# A nanobody against a methyltransferase DNA-binding domain protein

The target is a methylated-DNA-[protein]-cysteine S-methyltransferase DNA binding domain-containing protein from the Terrabacteria group.

Target sequence: MNGTFHSVYEIVARIPEGKVATYGQIAQMLGKPRGARLVGWAMRAAPEHLDLPCHRVINRLGEMAPDYVFGGAHIQRALLEGEGVTFDRHGRVNMERHRWIG

Starting nanobody, numbered sequentially along the chain: QVQLVESGGGLVQAGDSLRVSCAGSGFTSNVPITGWFRQAPGKEREFVASIRRNGSTGYADSVRGRFTISRDNAESMMYLQMNSLKPEDTAVYYCAAILSFRDSSGQLRVRRYWGQGTQVTVSS

Backbone model:
């Protein structure tokens, strides 16, 4: 198992219901402030059996992943809305309200 | 235990319509987010359509305007009506569901479920 990927999954698992984290934020928490791309690769490799809240990970602008597993951006948004996450008129998460302070 | 069983696939001609069905069991109190995916030979499984808990729908661009997803919650059934079928629509069609539940520690978990698939073949 890739030890860095495991560390990404540990952080993602801690993102609370109703909150979101960015790829860059997770990378910074790993001590890898330029590692947002690595976090993206780890998320794509996430085993389904871990039941990780991958839907709570978004880009720095608060945008959904267009290739989010299981139906893309519309599914990710629906999962977040079910947790009480709100969006602006451009479809971006209200980051002031919902960003996880880690 | 959640189970999903697809039916209604078959061989049709280009331009025909076909309806595939998905019977769900093991859902207790929650209406899941459900959808259809498909996988053509040699390709990755791709999103086709979804229907959310509130009844709103989403479609892949390649099927928008031709396919309609619907759900009958009383019967635990989901349907995909496929009109104006093209040879490119040939694939195994999979029913899928996403359920939220609270684990024993009170944390909200999201779990994905897949059916076995039903073959749809569209000849030219």

Every structure here, and every verdict on whether binding rises, falls or holds, is computed rather than measured.

## CDR3 and CDR2 contacts

The first trial changes the binder's alanine 96 to methionine, arginine 102 to glycine and leucine 108 to phenylalanine. This variant is predicted to lose much of its affinity. In the starting design, our incumbent, these CDR3 residues meet the target's Phe70 (Ala96), Glu17 (Arg102, by a salt bridge) and Glu17 and Glu83 (Leu108). The variant has no reliable pose, but glycine cannot keep the salt bridge, and the larger side chains may crowd their sites.

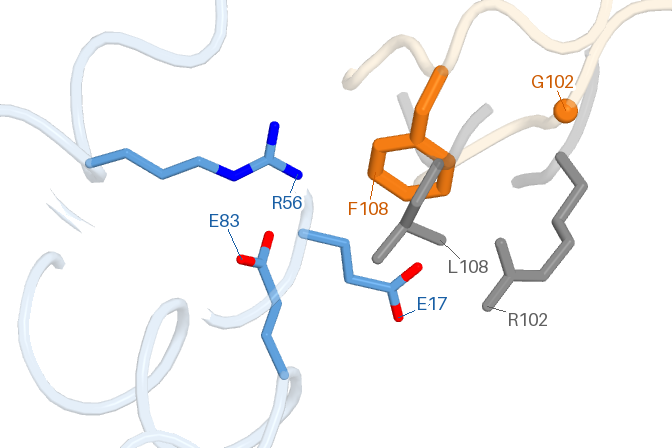
Leucine 108 to phenylalanine and arginine 102 to glycine, overlaid on the earlier pose near target Glu17, Arg56 and Glu83, with old side chains gray, new ones orange and target residues blue. Only one of the repeated predictions is pictured each time, with dashes for its possible hydrogen bonds; the text counts only contacts that most of the models share.

Trial 2 takes isoleucine 98 to serine and valine 110 to methionine. The variant's modeled grip is far looser than before. Ile98 rests against the target's Phe70, and Val110 against its His55 and Leu79. The new arrangement is uncertain: serine may offer too little nonpolar surface, or methionine may be too long.

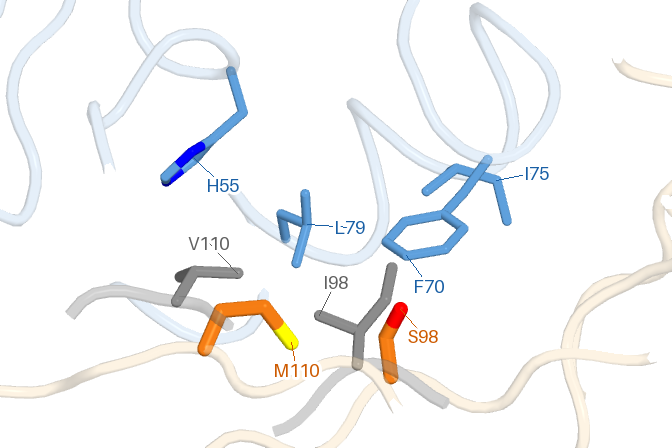
Valine 110 to methionine and isoleucine 98 to serine, with target His55, Phe70, Ile75 and Leu79.

Trial 3 pairs arginine 52 to glutamine with arginine 111 to serine. Modeling suggests that the binder loses affinity. Arg52, in CDR2, lies against the target's Ala78, while Arg111 forms a salt bridge with its Asp51. Losing that charge pair is a plausible cause, though the variant's placement is unresolved and neither substitution is tested alone.

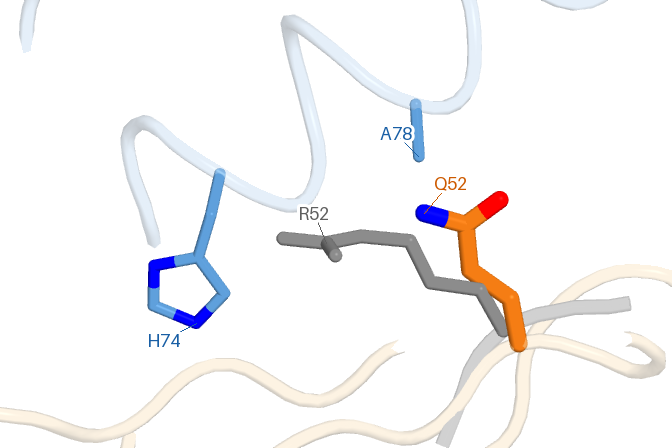
Arginine 52 to glutamine, with target His74 and Ala78.

The short version for trial 4, isoleucine 98 to valine with leucine 108 to phenylalanine: likely worse binding. Valine shortens the side chain that meets the target's Phe70, and phenylalanine puts a rigid ring where leucine fits against the target's glutamates. Either could spoil the fit, and no dependable pose emerges to tell them apart.

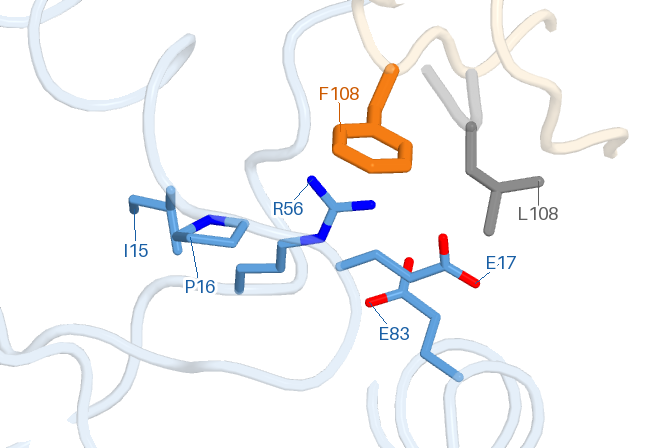
Leucine 108 to phenylalanine, overlaid on the earlier pose near target Glu17, Arg56 and Glu83.

## The target's surface from Phe70 to Ile75

Carrying serine 50 to leucine, the complex in trial 5 appears as stable as the incumbent in the model. Ser50 only grazes the target's Ile75, whereas leucine packs against both His74 and Ile75. However, the binder's framework Phe47 loses contact with the target's Gly71, so the gain and loss may cancel. Serine stays.

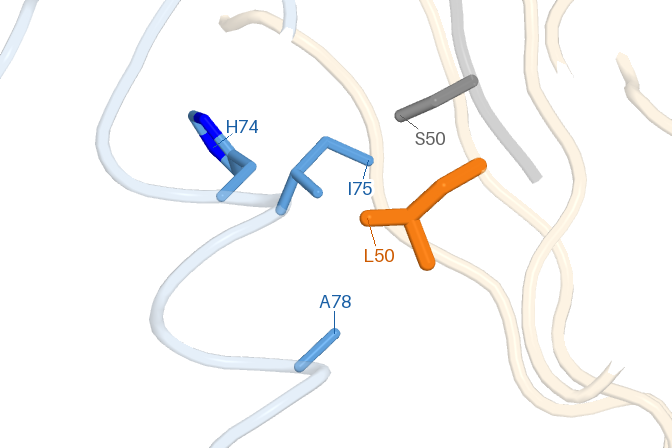
Serine 50 to leucine, with target His74, Ile75 and Ala78.

In trial 6, the isoleucine 98 to lysine variant is predicted to lose a great deal of affinity. It cannot be placed with confidence, but here a single substitution is responsible. Ile98 covers the target's Phe70, and burying a charge beside that nonpolar ring is probably costly. Serine, valine and lysine at this position all fit a preference for ample hydrophobic bulk.

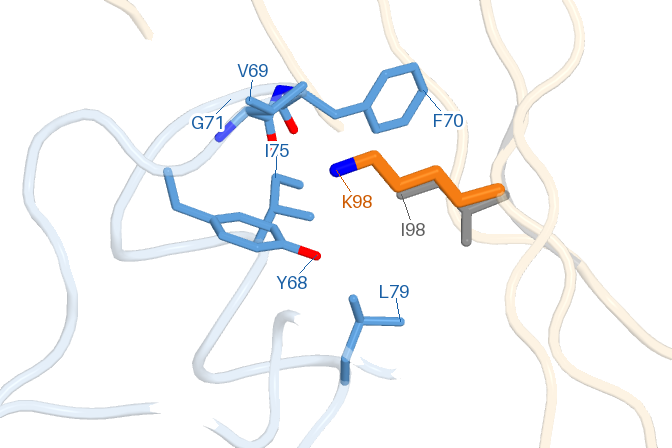
Isoleucine 98 to lysine, overlaid on the earlier pose near target Val69, Phe70, Ile75 and Leu79.

## The middle of CDR3

Trial 7 changes aspartate 103 to asparagine, and the predicted grip is tighter than before. Neither side chain touches the target consistently, but its neighbors gain contacts. The binder's Phe101 packs against the target's Asp51, Leu108 makes a backbone hydrogen bond to the target's Arg56, and Arg109 hydrogen-bonds to the backbone of the target's Ala13. Removing a negative charge may help the loop settle on this acidic surface. The variant becomes the incumbent.

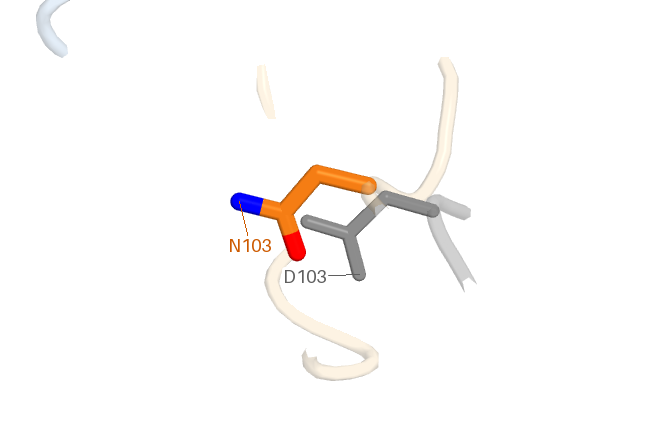
Aspartate 103 to asparagine, with no target residue near enough to draw.

Trial 8 combines phenylalanine 101 to isoleucine, leucine 108 to alanine and arginine 111 to glycine. Modeling suggests that the binder loses affinity sharply. Phe101 and Arg111 both engage the target's Asp51, by packing and by charge, while Leu108 covers its Glu17 and Glu83. All three side chains shrink, which probably strips away much of the loop's hold, and no clear pose remains.

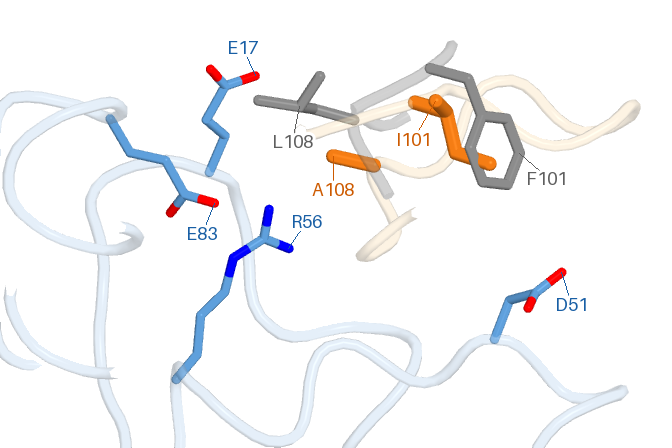
Leucine 108 to alanine and phenylalanine 101 to isoleucine, with target Glu17, Asp51, Arg56 and Glu83.

For glutamine 107 to asparagine, in trial 9, the short version is likely much worse binding. Gln107 merely brushes the target's Ala13, and the variant has no trustworthy pose, so contacts do not explain the drop. Asparagine's different backbone preferences might disturb the loop beside Leu108.

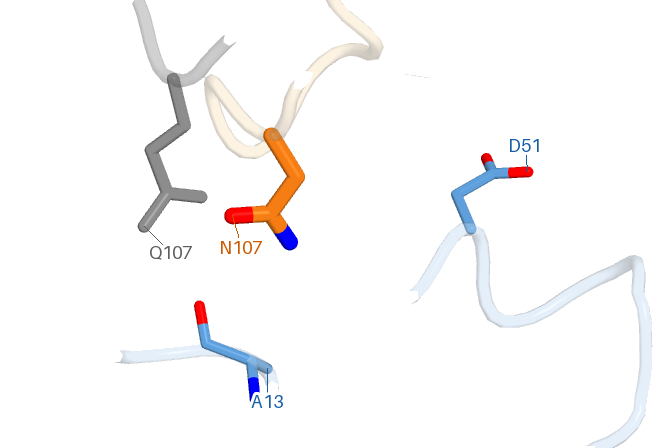
Glutamine 107 to asparagine, with target Ala13 and Asp51.

## The target helix around Ala78 and the flanking CDR3 loop

With arginine 52 to leucine and serine 105 to asparagine, the modeled complex in trial 10 appears more stable than the incumbent. By this stage Arg52 both lies on the target's Ala78 and forms a salt bridge with its Glu81. Leucine gives up the bridge but packs against His74 as well as Ala78, so a nonpolar side chain may suit this helix face. Position 105 makes no lasting contact in either form, yet its share cannot be excluded. Both substitutions are carried forward.

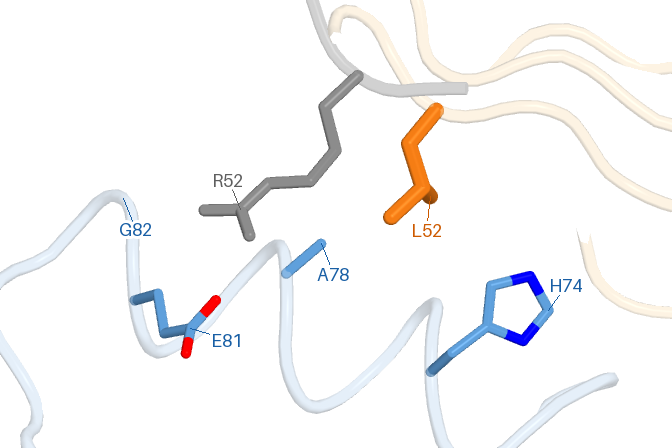
Arginine 52 to leucine, with target His74, Ala78, Glu81 and Gly82.

Trial 11 takes leucine 108 to valine and valine 110 to serine, and this variant is expected to lose much of its affinity. Leu108 reaches the target's Glu17 and Glu83, and Val110 its His55 and Leu79. The pose becomes uncertain, plausibly because both replacements remove nonpolar surface from the loop.

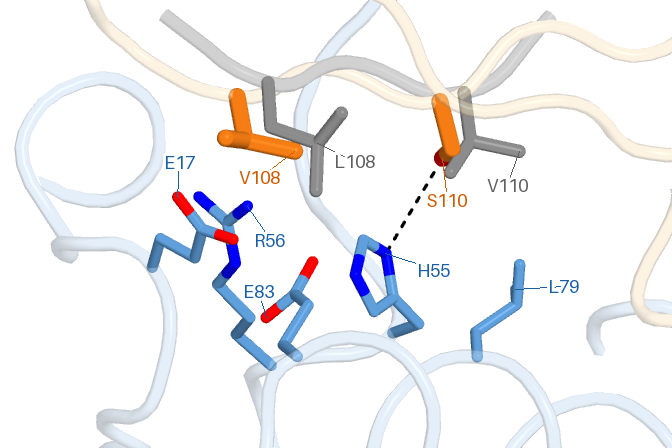
Leucine 108 to valine and valine 110 to serine, with target Glu17, His55, Arg56, Leu79 and Glu83.

In trial 12, isoleucine 33 to valine leaves the computed grip no tighter or looser than before. This CDR1 residue shifts from the target's Ile75 and Leu79 to its Phe70 and Ile75. The binder's Pro32 picks up Leu79, Ala96 meets Phe70, and Arg112 forms a salt bridge with the target's Glu48. In return, Ser50 stops packing on Ile75 and Val110 on Leu79. The exchange looks even, and the incumbent stands.

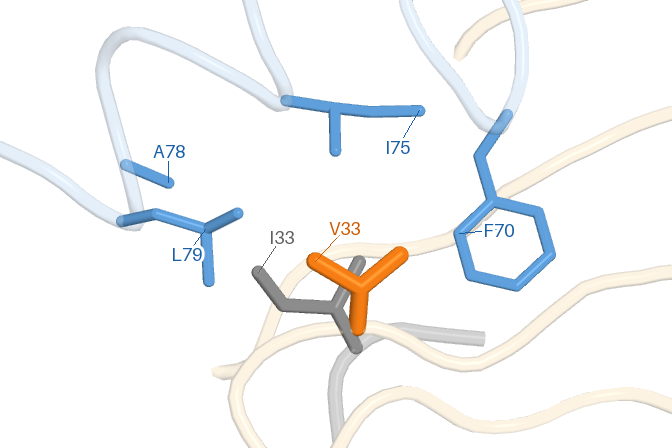
Isoleucine 33 to valine, with target Phe70, Ile75, Ala78 and Leu79.

Trial 13 brings together threonine 57 to leucine, leucine 108 to valine and arginine 111 to glutamate. Modeling suggests a large loss of affinity. Thr57 only skims the target's His74, but valine again shortens position 108, and glutamate sets a negative charge where arginine paired with the target's Asp51. Repulsion is a reasonable suspect, though there is no firm pose to check.

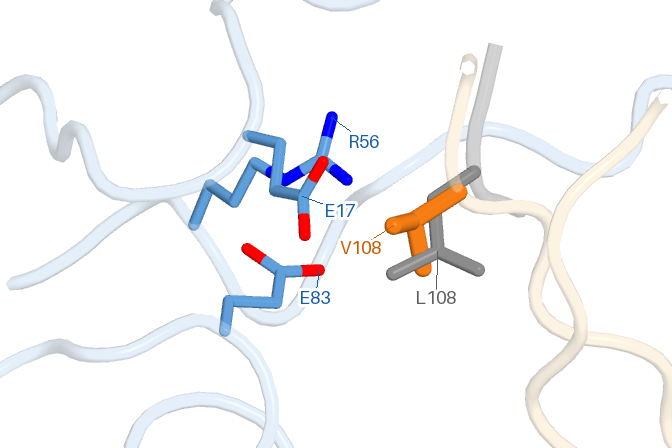
Leucine 108 to valine, with target Glu17, Arg56 and Glu83.

Trial 14 makes serine 50 to threonine, glycine 58 to tyrosine and leucine 108 to proline. In short, binding is likely far worse. Ser50 here hydrogen-bonds to the target's His74 and touches its Ile75, and Gly58 sits at the edge of His74, where tyrosine may not fit. Proline could distort the backbone that bonds to the target's Arg56. With the pose unresolved, these remain guesses.

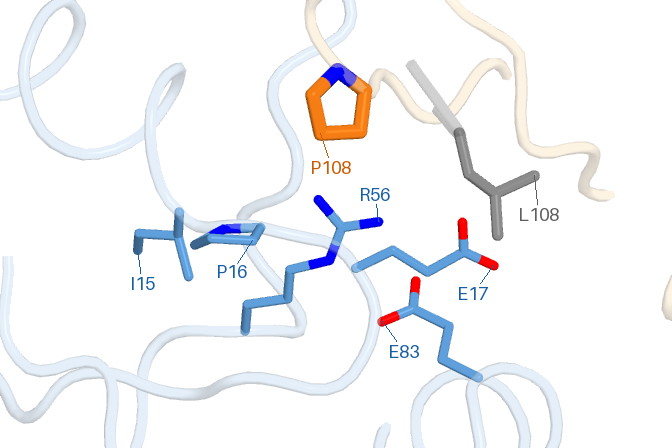
Leucine 108 to proline, with target Glu17, Arg56 and Glu83.

## The ends of CDR3 and CDR1

Carrying leucine 99 to alanine and arginine 112 to asparagine, the complex in trial 15 is modeled as about as stable as the incumbent. Position 99 has no persistent target contact, and position 112 only grazes the target's Glu48 and Phe70, before and after. The binder's Phe47 and Ala96 gain packing on Phe70, while Ser50, Leu52 and Val110 lose packing on the target's Ile75, His74 and Leu79 respectively. Neither substitution is kept.

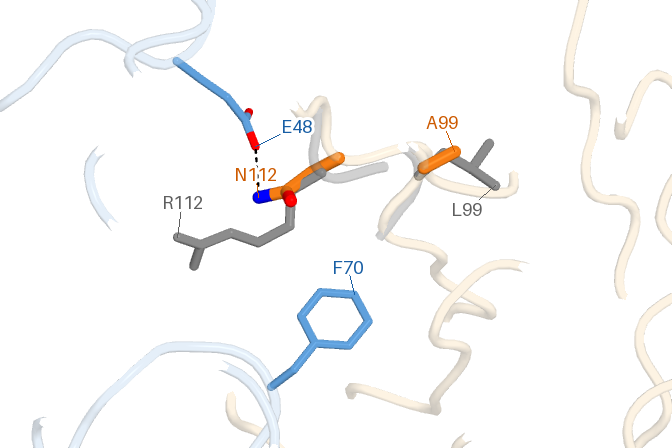
Arginine 112 to asparagine and leucine 99 to alanine, with target Glu48 and Phe70.

Trial 16 joins isoleucine 33 to valine, leucine 99 to alanine and serine 100 to arginine. The variant is predicted to gain a great deal of affinity and becomes the incumbent. Val33 again trades the target's Leu79 for Phe70, and the binder's Phe47 and Ala96 close on the same ring. Ser50 leaves His74 and Ile75 to hydrogen-bond with the Phe70 backbone, and Leu52 lets go of His74. Position 99 still has no steady contact, and position 100 shifts from brushing the target's Leu79 to brushing its Gly82.

The first two substitutions appeared earlier in neutral trials, which hints at Arg100 or at the combination. Added positive charge could suit the acidic surface, but the contacts do not establish this.

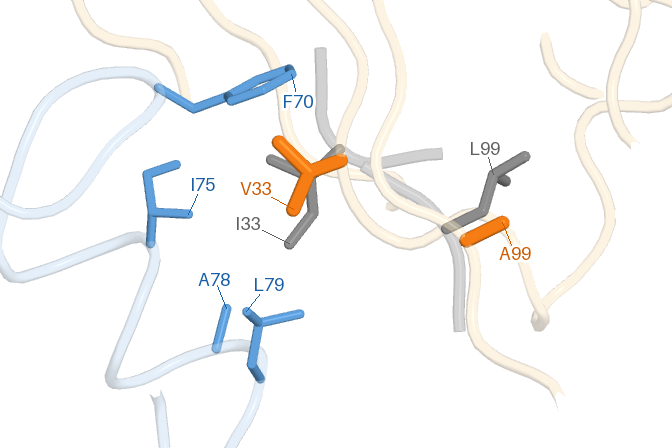
Isoleucine 33 to valine and leucine 99 to alanine, with target Phe70, Ile75, Ala78 and Leu79.

## The whole interface

This last design is the best overall, with a confidently modeled interface and far better predicted binding than the start. It carries Val33, Leu52, Ala99, Arg100, Asn103 and Asn105.

Final sequence: QVQLVESGGGLVQAGDSLRVSCAGSGFTSNVPVTGWFRQAPGKEREFVASILRNGSTGYADSVRGRFTISRDNAESMMYLQMNSLKPEDTAVYYCAAIARFRNSNGQLRVRRYWGQGTQVTVSS

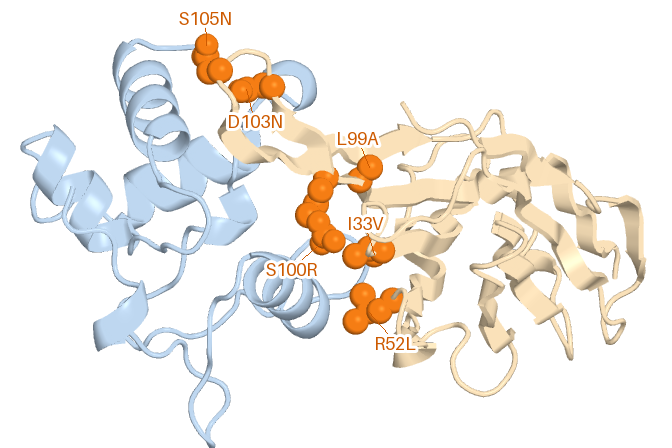
The final complex, target pale blue and binder pale orange, with side chains that differ from the start as orange spheres.

The predictions favor a hydrophobic enclosure around the target's Phe70, built from the binder's Val33, Phe37, Phe47, Ala96 and Ile98, with Ser50 bonding to the Phe70 backbone. Nonpolar Leu52 and Val110 suit the target's Ala78 and His55. The acidic side favors arginines: Arg102, Arg111 and Arg112 pair with the target's Glu17, Asp51 and Glu48, although position 112 appears to tolerate asparagine. The binder's Phe101 and Arg109 also lie against Asp51, with Arg109 bonding to the target's backbone despite sitting near the like charge of its Arg56.

The models argue against lysine at binder position 98, aspartate at 103 and asparagine at 107. They also favor keeping Leu108 and Arg111: every variant replacing either is predicted to bind worse, though always with other substitutions present.